# Antibody edits against aspartate 1-decarboxylase

Target, bacterial aspartate 1-decarboxylase: MLSVFLKAKLHHLTVTAAELNYQGSLTLDPDFMEMVGLRQFEKILVANLENGERFETYAIAGHRGSKVCCLNGATAHKGAVGDRVIVFSFCMLDEAEIESHQPRIAVFGDANAVIRRSPI

Starting Fv, with heavy (HC) and light (LC) chains each numbered sequentially: VH: EVQLVQSGAEVKKPGESLKISCKGSGYTFVPYFIGWVRQMPGKGLEWMGMINPFFLESYYSEKFKVQVTISADKSISTAYLQWSSLKASDTAMYYCARANVAQTGFLDYWGQGTLVTVSS VL: DIVMTQTPLSLSVTPGQPASISCRSSQSLIDSYGNKFLHWYLQKPGQSPQLLIYEISNRFSGVPDRFSGSGSGTDFTLKISRVEAEDVGVYYCMQTYELPLTFGQGTKVEIK

Here is the predicted structure of the unmutated complex.
């Protein structure tokens, strides 16, 4: 039996852009994605702290080092530049995998600076 | 329509300071980086650096890192390139360009250029 | 720093004839996500550079379909199927894979 568990979390990212005319996705700095093992085209859940919206989309790698977090396409209706969001991805674990599982989490502060990570 | 309008040509003496500007219009300024490119007389293009105007973070080519300061005032959609002490070797054309960091960072729109002439 | 090498550095073309410009990078410009970080610019005489091709093969808005880009890894080509008088200028390849951003030396295209 497989159960769904948190795999990756980007906590309190600030939205840096919203581009209605791009394909629906969330563009992220690949430095952020790699911190938590998030891959391009991976399905993600996004929660917007400022307006309470929750939506599913997929991750796209942007320009490395840009600190980009861009709402593309229809997701641009789900937030605004300056909003804080949480990005989640999930995995399916077998019973044997559950006890050794450790989700990868990065917490962001001002200017999308990483203030802590787990596991280190 | 996206436009980058640069400040006018400058004639300066060695040792003088200078700040040139690049004003963006026709788009939401903050999500895009602004880059600066030097072209010495009869020479090719050299990337000097760029700025993230949302977080006010600047990135420099090592060659230019101590020679110039790149800054922005997002309230007036303007990026700046500044010298504290000009040299005759700073005589060149200086372009600003918009970097699309939500994609692969290519420079999509360019300013008209600012000619800086430094002579004694 | 990624070195971008263009060949030829100069090209004289009879109007209506094809032209081809090569650009080689010192390392791959395709990342593990499949993103492509090679772009082409044209600087017409007395003008600012303008974007022609982004991400190897995509024509920028307003660029005629006689311009095409191709390539992979470290070896890239810009082709002009029929050179026109308005196509004269210096062509640059540029990489955005890593900082510092770097340009090729430029290829000057002239009409015979």
């Amino acid at each position: 039996m497989l159960s769904v568990f948190l795999k990756a979390k980007l906590h309190h990212l600030t939205v840096t852009a919203a581009e209605l005319n791009y394909q629906g996705s969330l563009t992220l700095d690949p430095d952020f994605m790699e911190m938590v093992g998030l891959r391009q085209f991976e399905k993600i859940l996004v929660a917007n702290l400022e307006n309470g919206e929750r939506f599913e989309t997929y991750a796209i790698a942007g320009h490395r080092g840009s600190k980009v977090c861009c709402l593309n396409g229809a997701t641009a209706h789900k937030g605004a530049v300056g909003d804080r969001v949480i990005v989640f991805s999930f995995c399916m674990l077998d019973e044997a995998e559950i006890e050794s599982h450790q989700p990868r989490i990065a917490v962001f502060g001002d200017a999308n600076a990483v203030i802590r990570r787990s596991p280190i | 329509e996206v436009q980058l309008v640069q400040s006018g040509a400058e004639v300066k003496k060695p040792g003088e300071s200078l700040k040139i500007s690049c004003k963006g219009s026709g788009y939401t300024f903050v999500p895009y980086f602004i880059g600066w490119v030097r072209q010495m007389p009869g020479k090719g293009l050299e990337w000097m650096g760029m700025i993230n105007p949302f977080f006010l973070e600047s990135y420099y080519s090592e060659k230019f890192k101590v020679q110039v300061t790149i800054s922005a005032d997002k309230s007036i959609s303007t990026a700046y390139l500044q010298w504290s002490s000009l040299k005759a070797s700073d005589t060149a054309m200086y372009y600003c360009a918009r970097a699309n960091v939500a994609q692969t960072g290519f420079l999509d729109y360019w300013g008209q250029g600012t000619l800086v002439t430094v002579s004694s | 720093d990624i070195v971008m090498t263009q060949t030829p550095l100069s090209l004289s073309v009879t109007p209506g004839q094809p032209a081809s410009i090569s650009c080689r990078s010192s390392q791959s410009l395709i990342d593990s996500y499949g993103n492509k970080f090679l772009h082409w610019y044209l600087q017409k005489p007395g003008q600012s550079p303008q974007l022609l091709i982004y991400e190897i093969s995509n024509r920028f808005s307003g660029v005629p379909d006689r311009f095409s880009g191709s390539g992979s890894g470290t070896d890239f080509t810009l082709k002009i199927s029929r050179v026109e008088a308005e196509d004269v200028g210096v062509y640059y390849c540029m990489q955005t894979y890593e900082l510092p951003l770097t340009f090729g030396q430029g290829t000057k295209v002239e009409i015979k």

All structures were modeled, and every effect on binding is a prediction rather than a measurement.

## LC Y33→F

In CDR-L1, LC Y33 lay against target P30, Q40 and A61, hydrogen-bonding to E34 and, through its backbone, to Q40. With phenylalanine there, predicted affinity fell. The variant had no reliable pose, but since the edit removed only the hydroxyl, the bond to E34 probably mattered.

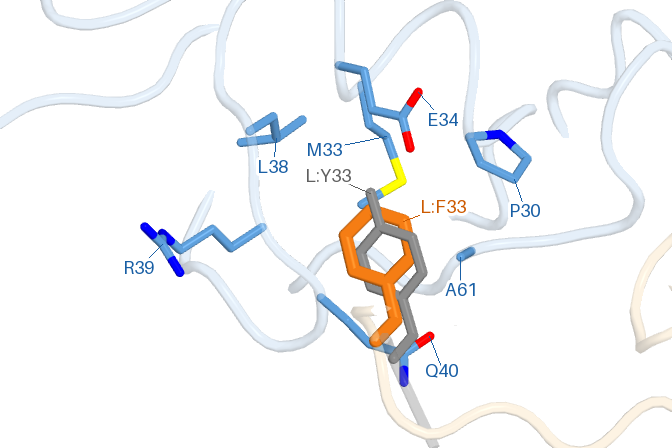
LC Y33→F near target P30, E34, Q40 and A61, with the old side chain gray, the new one orange and target residues blue. Here and below, any dashes link polar atoms that lie close in one sampled model; the discussion ignores those that don't recur across predictions.

## HC T104→N

Asparagine replaced HC T104, a CDR-H3 residue that only grazed target H63. Predicted affinity fell, and the binding geometry became uncertain. So faint a contact does not explain the loss; threonine's branched side chain may have helped shape the loop.

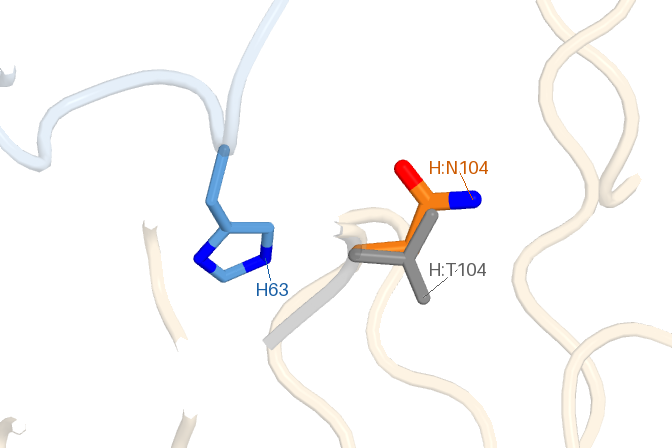
HC T104→N beside target H63.

## HC F55→H

HC F55 in CDR-H2 rested against target T16, K67, A111 and N112. Exchanging it for histidine lowered predicted affinity. No dependable pose emerged, though a smaller, more polar ring plausibly made a poorer partner for the nonpolar parts of those residues.

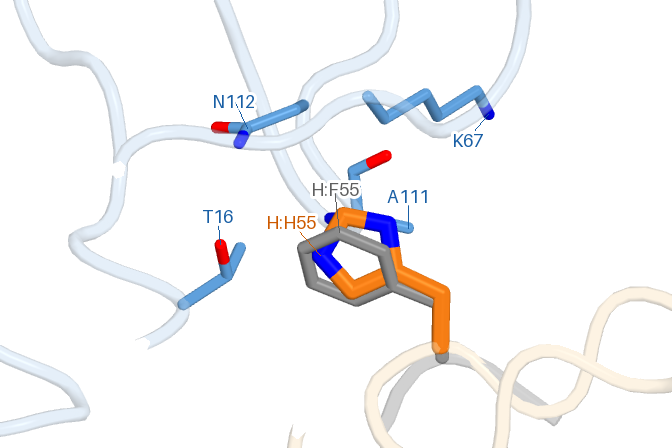
HC F55→H, overlaid on the baseline's pose, with target T16, K67, A111 and N112.

## HC G105→L

This edit put leucine at HC G105 in CDR-H3, which had scarcely reached target H63. Predicted affinity held about level, and the baseline kept glycine. Leucine packed against H63 and HC F54 reached target G82, but HC V101 and Q103 lost their backbone hydrogen bonds with H63. The gains and losses may have canceled.

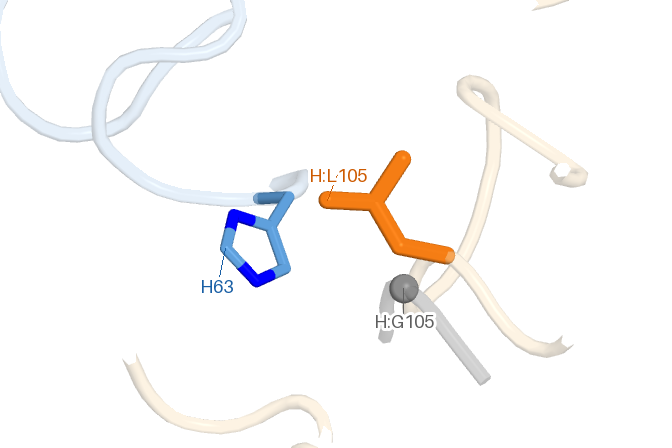
HC G105→L beside target H63.

## HC F55→I

Isoleucine took the place of the HC F55 ring against target T16, K67, A111 and N112. Predicted affinity dropped, and the variant could not be placed with confidence. Hydrophobicity alone seemed insufficient, perhaps because a branched chain cannot cover the same surface as a flat ring.

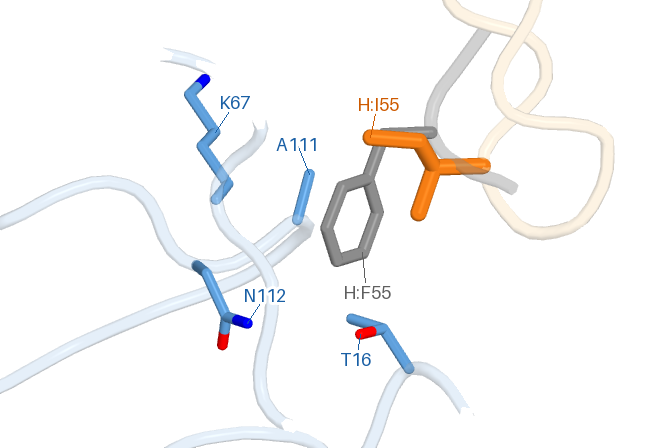
HC F55→I among target T16, K67, A111 and N112.

## HC F33→Y

HC F33 in CDR-H1, which leaned on target S66, became tyrosine. The result was a fall in predicted affinity. Without a trustworthy pose the cause remained open, but the added hydroxyl may have lacked room or a hydrogen-bonding partner.

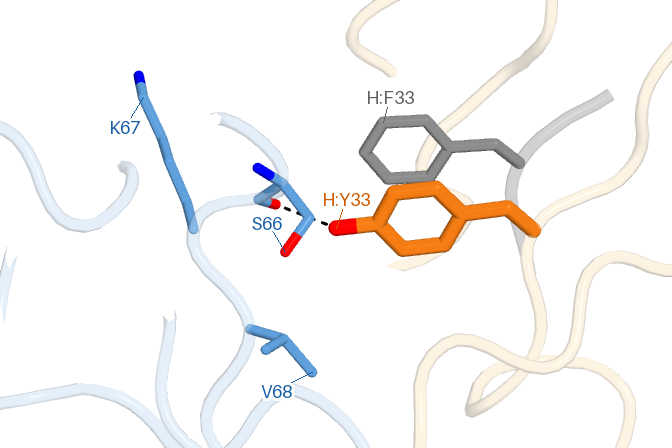
HC F33→Y near target S66, K67 and V68.

## HC A102→I

In CDR-H3, the small HC A102 touched target C70. With isoleucine in its place, predicted affinity rose sharply, and this variant became the baseline. The larger side chain kept C70 and also reached target E19, Y22 and T27. It probably filled space that alanine's methyl group had left empty, burying more nonpolar surface.

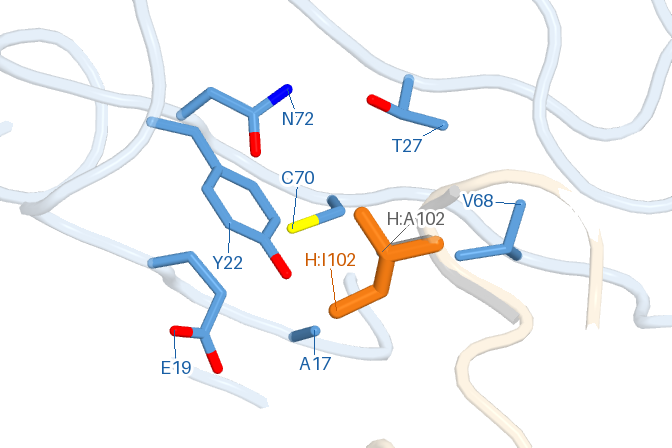
HC A102→I among target E19, Y22, T27 and C70.

## HC P31→W

Tryptophan replaced HC P31, which sat against target A17 in the CDR-H1 contact area. Predicted affinity rose, and the edit joined HC I102 in the baseline.

The indole spread across target A17, A18 and V81, and HC Q103 gained a hydrogen bond to target Y22. Some packing disappeared: HC E57 with target K67, HC I102 with target E19, and LC F37 with target H63. Covering the small hydrophobic residues with a broad ring likely helped outweigh those losses.

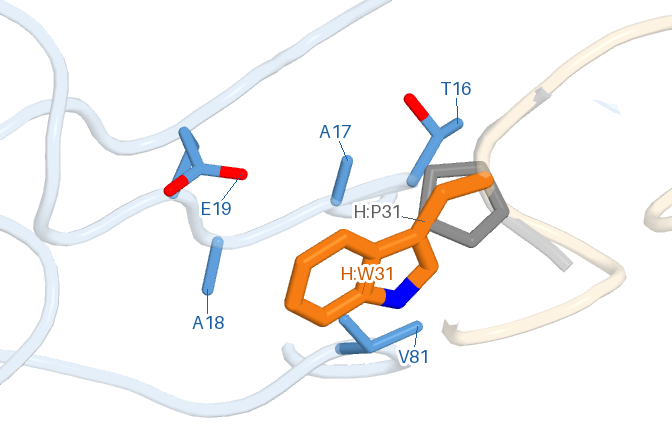
HC P31→W near target A17, A18 and V81.

## HC W31→L

HC W31, now covering target A17, A18 and V81, was changed to leucine. Predicted affinity fell steeply, so tryptophan stayed. The variant gave no convincing pose, but the result suggested that this patch rewarded the indole's breadth more than simple hydrophobicity.

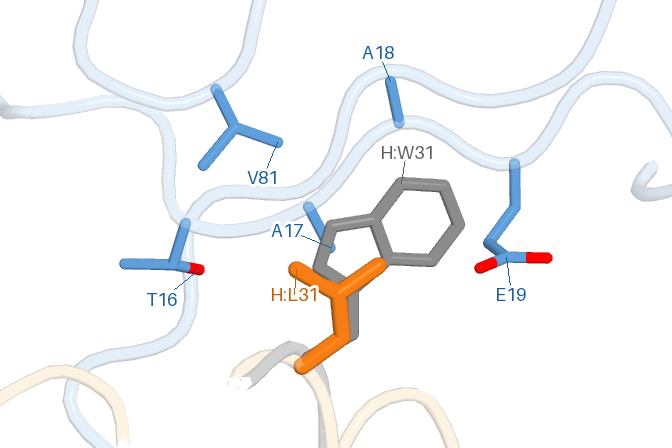
HC W31→L near target A17, A18 and V81.

## HC G105→S

Serine was substituted for HC G105, at the fringe of target H63. Predicted affinity declined, and glycine remained. Serine packed against H63 and hydrogen-bonded to it, and LC F37 regained contact with that histidine. However, HC V101 lost its packing there, and HC N52 lost a hydrogen bond to the backbone of target S66. As with leucine, a side chain here seemed to gain contacts at the expense of others.

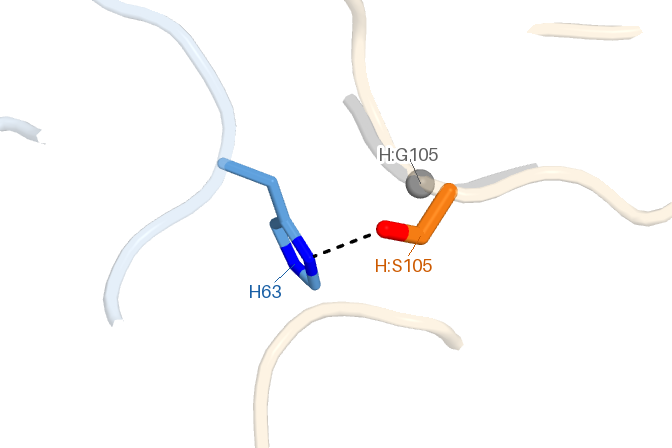
HC G105→S beside target H63.

## HC F54→L

HC F54 in CDR-H2 contacted target T14, T16 and V81 before it was changed to leucine. Predicted affinity rose, and the edit was carried into the baseline. Leucine kept T16 and V81, while HC F55 took over T14. LC F37 returned to target H63, although HC N52 lost its bond to the target S66 backbone. The smaller side chain may have let the neighboring ring settle more favorably.

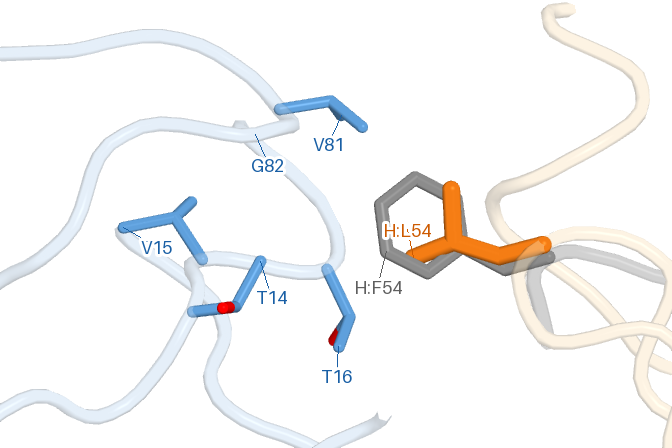
HC F54→L near target T14, T16 and V81.

## HC Y59→N

Asparagine replaced HC Y59, a CDR-H2 residue that just brushed target G65. Predicted affinity was essentially unchanged, and the baseline retained tyrosine. Asparagine made no lasting target contact, suggesting that this peripheral position contributed little with either residue.

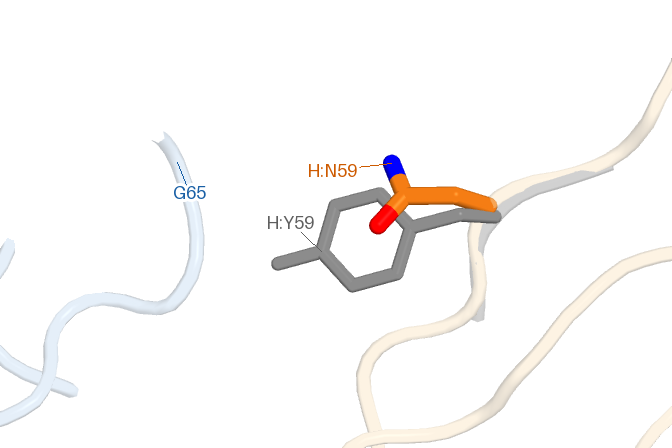
HC Y59→N beside target G65.

## HC N100→W

HC N100 in CDR-H3 hydrogen-bonded to target Y22. When it became tryptophan, predicted affinity fell far below the baseline. The indole lost that bond and only skimmed target E19, while HC W31 lost its packing with E19 and HC V101 with target H63. A bulky ring apparently could not stand in for a compact polar group and may have displaced its neighbors.

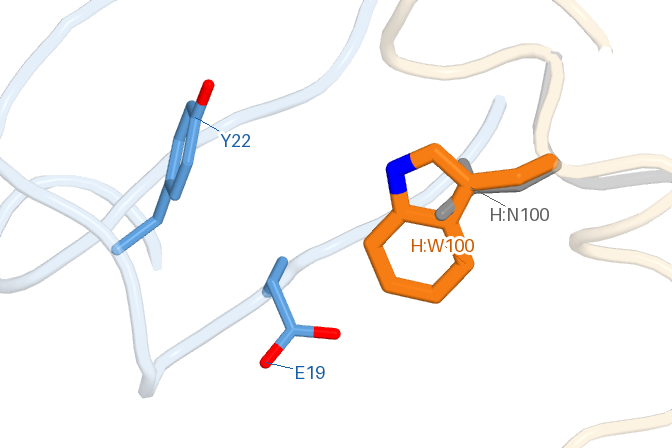
HC N100→W near target E19 and Y22.

## LC T96→V

LC T96 in CDR-L3, whose backbone hydrogen-bonded to target H63, was changed to the similarly shaped valine. A large fall in predicted affinity followed. The backbone bond survived, and HC I102 lost contact with target T27, which hardly explains so great an effect. Threonine's hydroxyl may have supported the arrangement of the antibody's own loops.

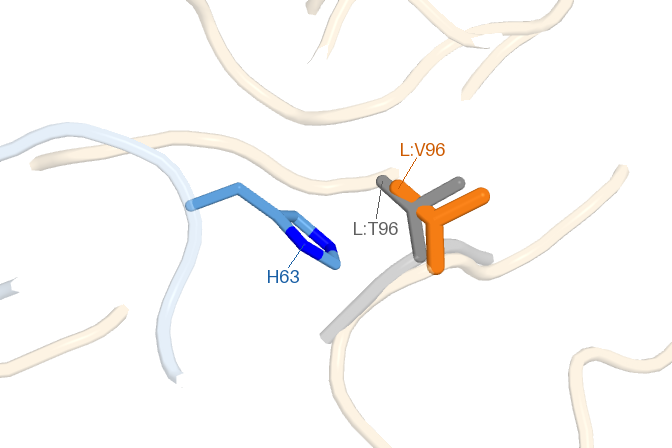
LC T96→V beside target H63.

## HC I102→P

Proline replaced HC I102, which in this baseline nestled among target A17, Y22, T27 and C70. Predicted affinity dropped sharply. Proline made only glancing contact with target T27, G62, V68 and C70. HC N100 lost its bond to target Y22, and HC V101 lost both its backbone bond and its packing with target H63, although LC N35 gained a bond to the target A61 backbone. Proline probably both underfilled the site and distorted CDR-H3.

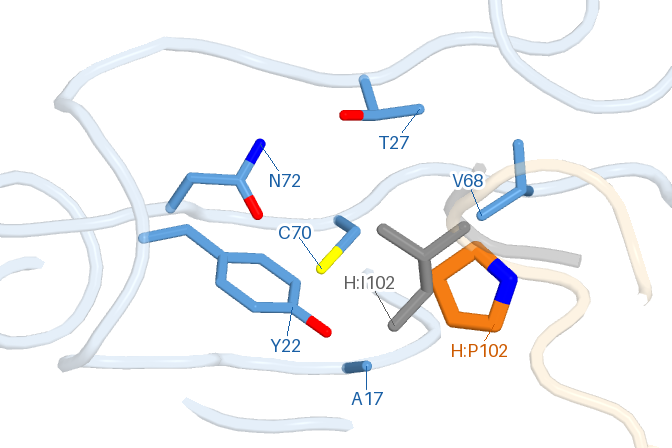
HC I102→P among target A17, Y22, T27 and C70.

## HC F55→L

HC F55, by now spanning target T14, T16, K67, A111 and N112, became leucine. Predicted affinity fell by a wide margin. Leucine held only K67 and A111, and HC Q103 stopped packing against target Y22. Together with histidine and isoleucine, this pointed to a need for a large, nonpolar ring.

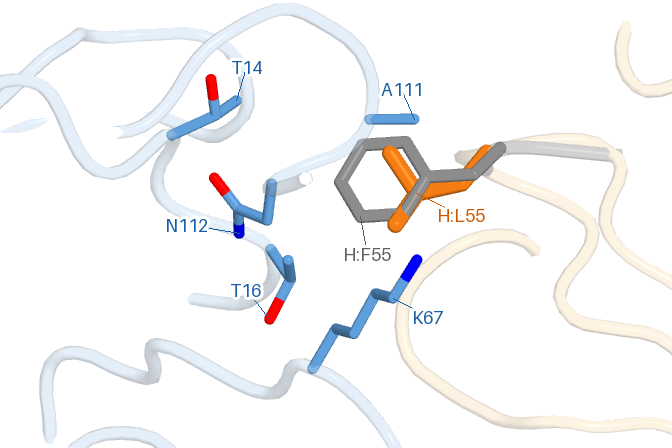
HC F55→L among target T14, T16, K67, A111 and N112.

## HC F33→S

This edit shortened HC F33, the ring against target S66, to serine. Predicted affinity fell heavily. Serine had no consistent target contact, HC F55 lost target T14, and LC Y33 lost its packing with target P30 and its bond to E34, though LC N35 gained a bond to target Q40. Given that tyrosine also fared poorly, phenylalanine may have provided a close fit that helped position the wider interface.

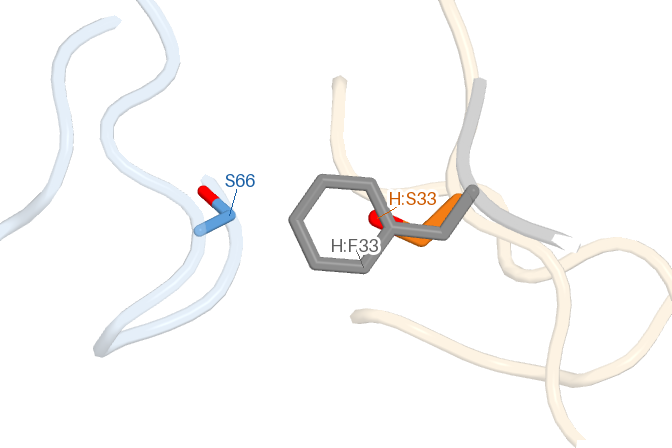
HC F33→S beside target S66.

## The final design and what the target wants

The best design combined HC P31→W, HC F54→L and HC A102→I, and its predicted affinity was far above that of the start.

Final sequence: VH: EVQLVQSGAEVKKPGESLKISCKGSGYTFVWYFIGWVRQMPGKGLEWMGMINPLFLESYYSEKFKVQVTISADKSISTAYLQWSSLKASDTAMYYCARANVIQTGFLDYWGQGTLVTVSS VL: DIVMTQTPLSLSVTPGQPASISCRSSQSLIDSYGNKFLHWYLQKPGQSPQLLIYEISNRFSGVPDRFSGSGSGTDFTLKISRVEAEDVGVYYCMQTYELPLTFGQGTKVEIK

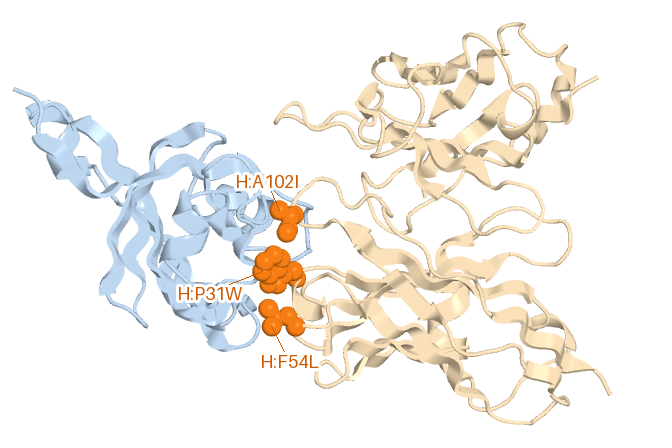
The final complex, with the target pale blue, the binder pale orange and side chains that differ from the start as orange spheres.

The predictions favored nonpolar side chains matched to each patch: isoleucine at HC 102 against target Y22, T27 and C70, and a broad indole at HC 31 over target A17, A18 and V81. Near target T16, they preferred leucine at HC 54 beside phenylalanine at HC 55. Phenylalanine was also preferred at HC 33, against target S66.

Among polar residues, they favored HC N100 for target Y22, LC Y33 for target E34, and threonine at HC 104 and LC 96. The confidently modeled final interface also kept a salt bridge from HC E57 to target K67, and backbone hydrogen bonds from HC V101, HC Q103 and LC T96 to target H63.

The predictions argued against shrinking the aromatic side chains at HC 31, 33 and 55, adding a hydroxyl at HC 33, or removing one at LC 33 or 96. They also disfavored tryptophan at HC 100 and proline at HC 102, and neither leucine nor serine improved on glycine at HC 105.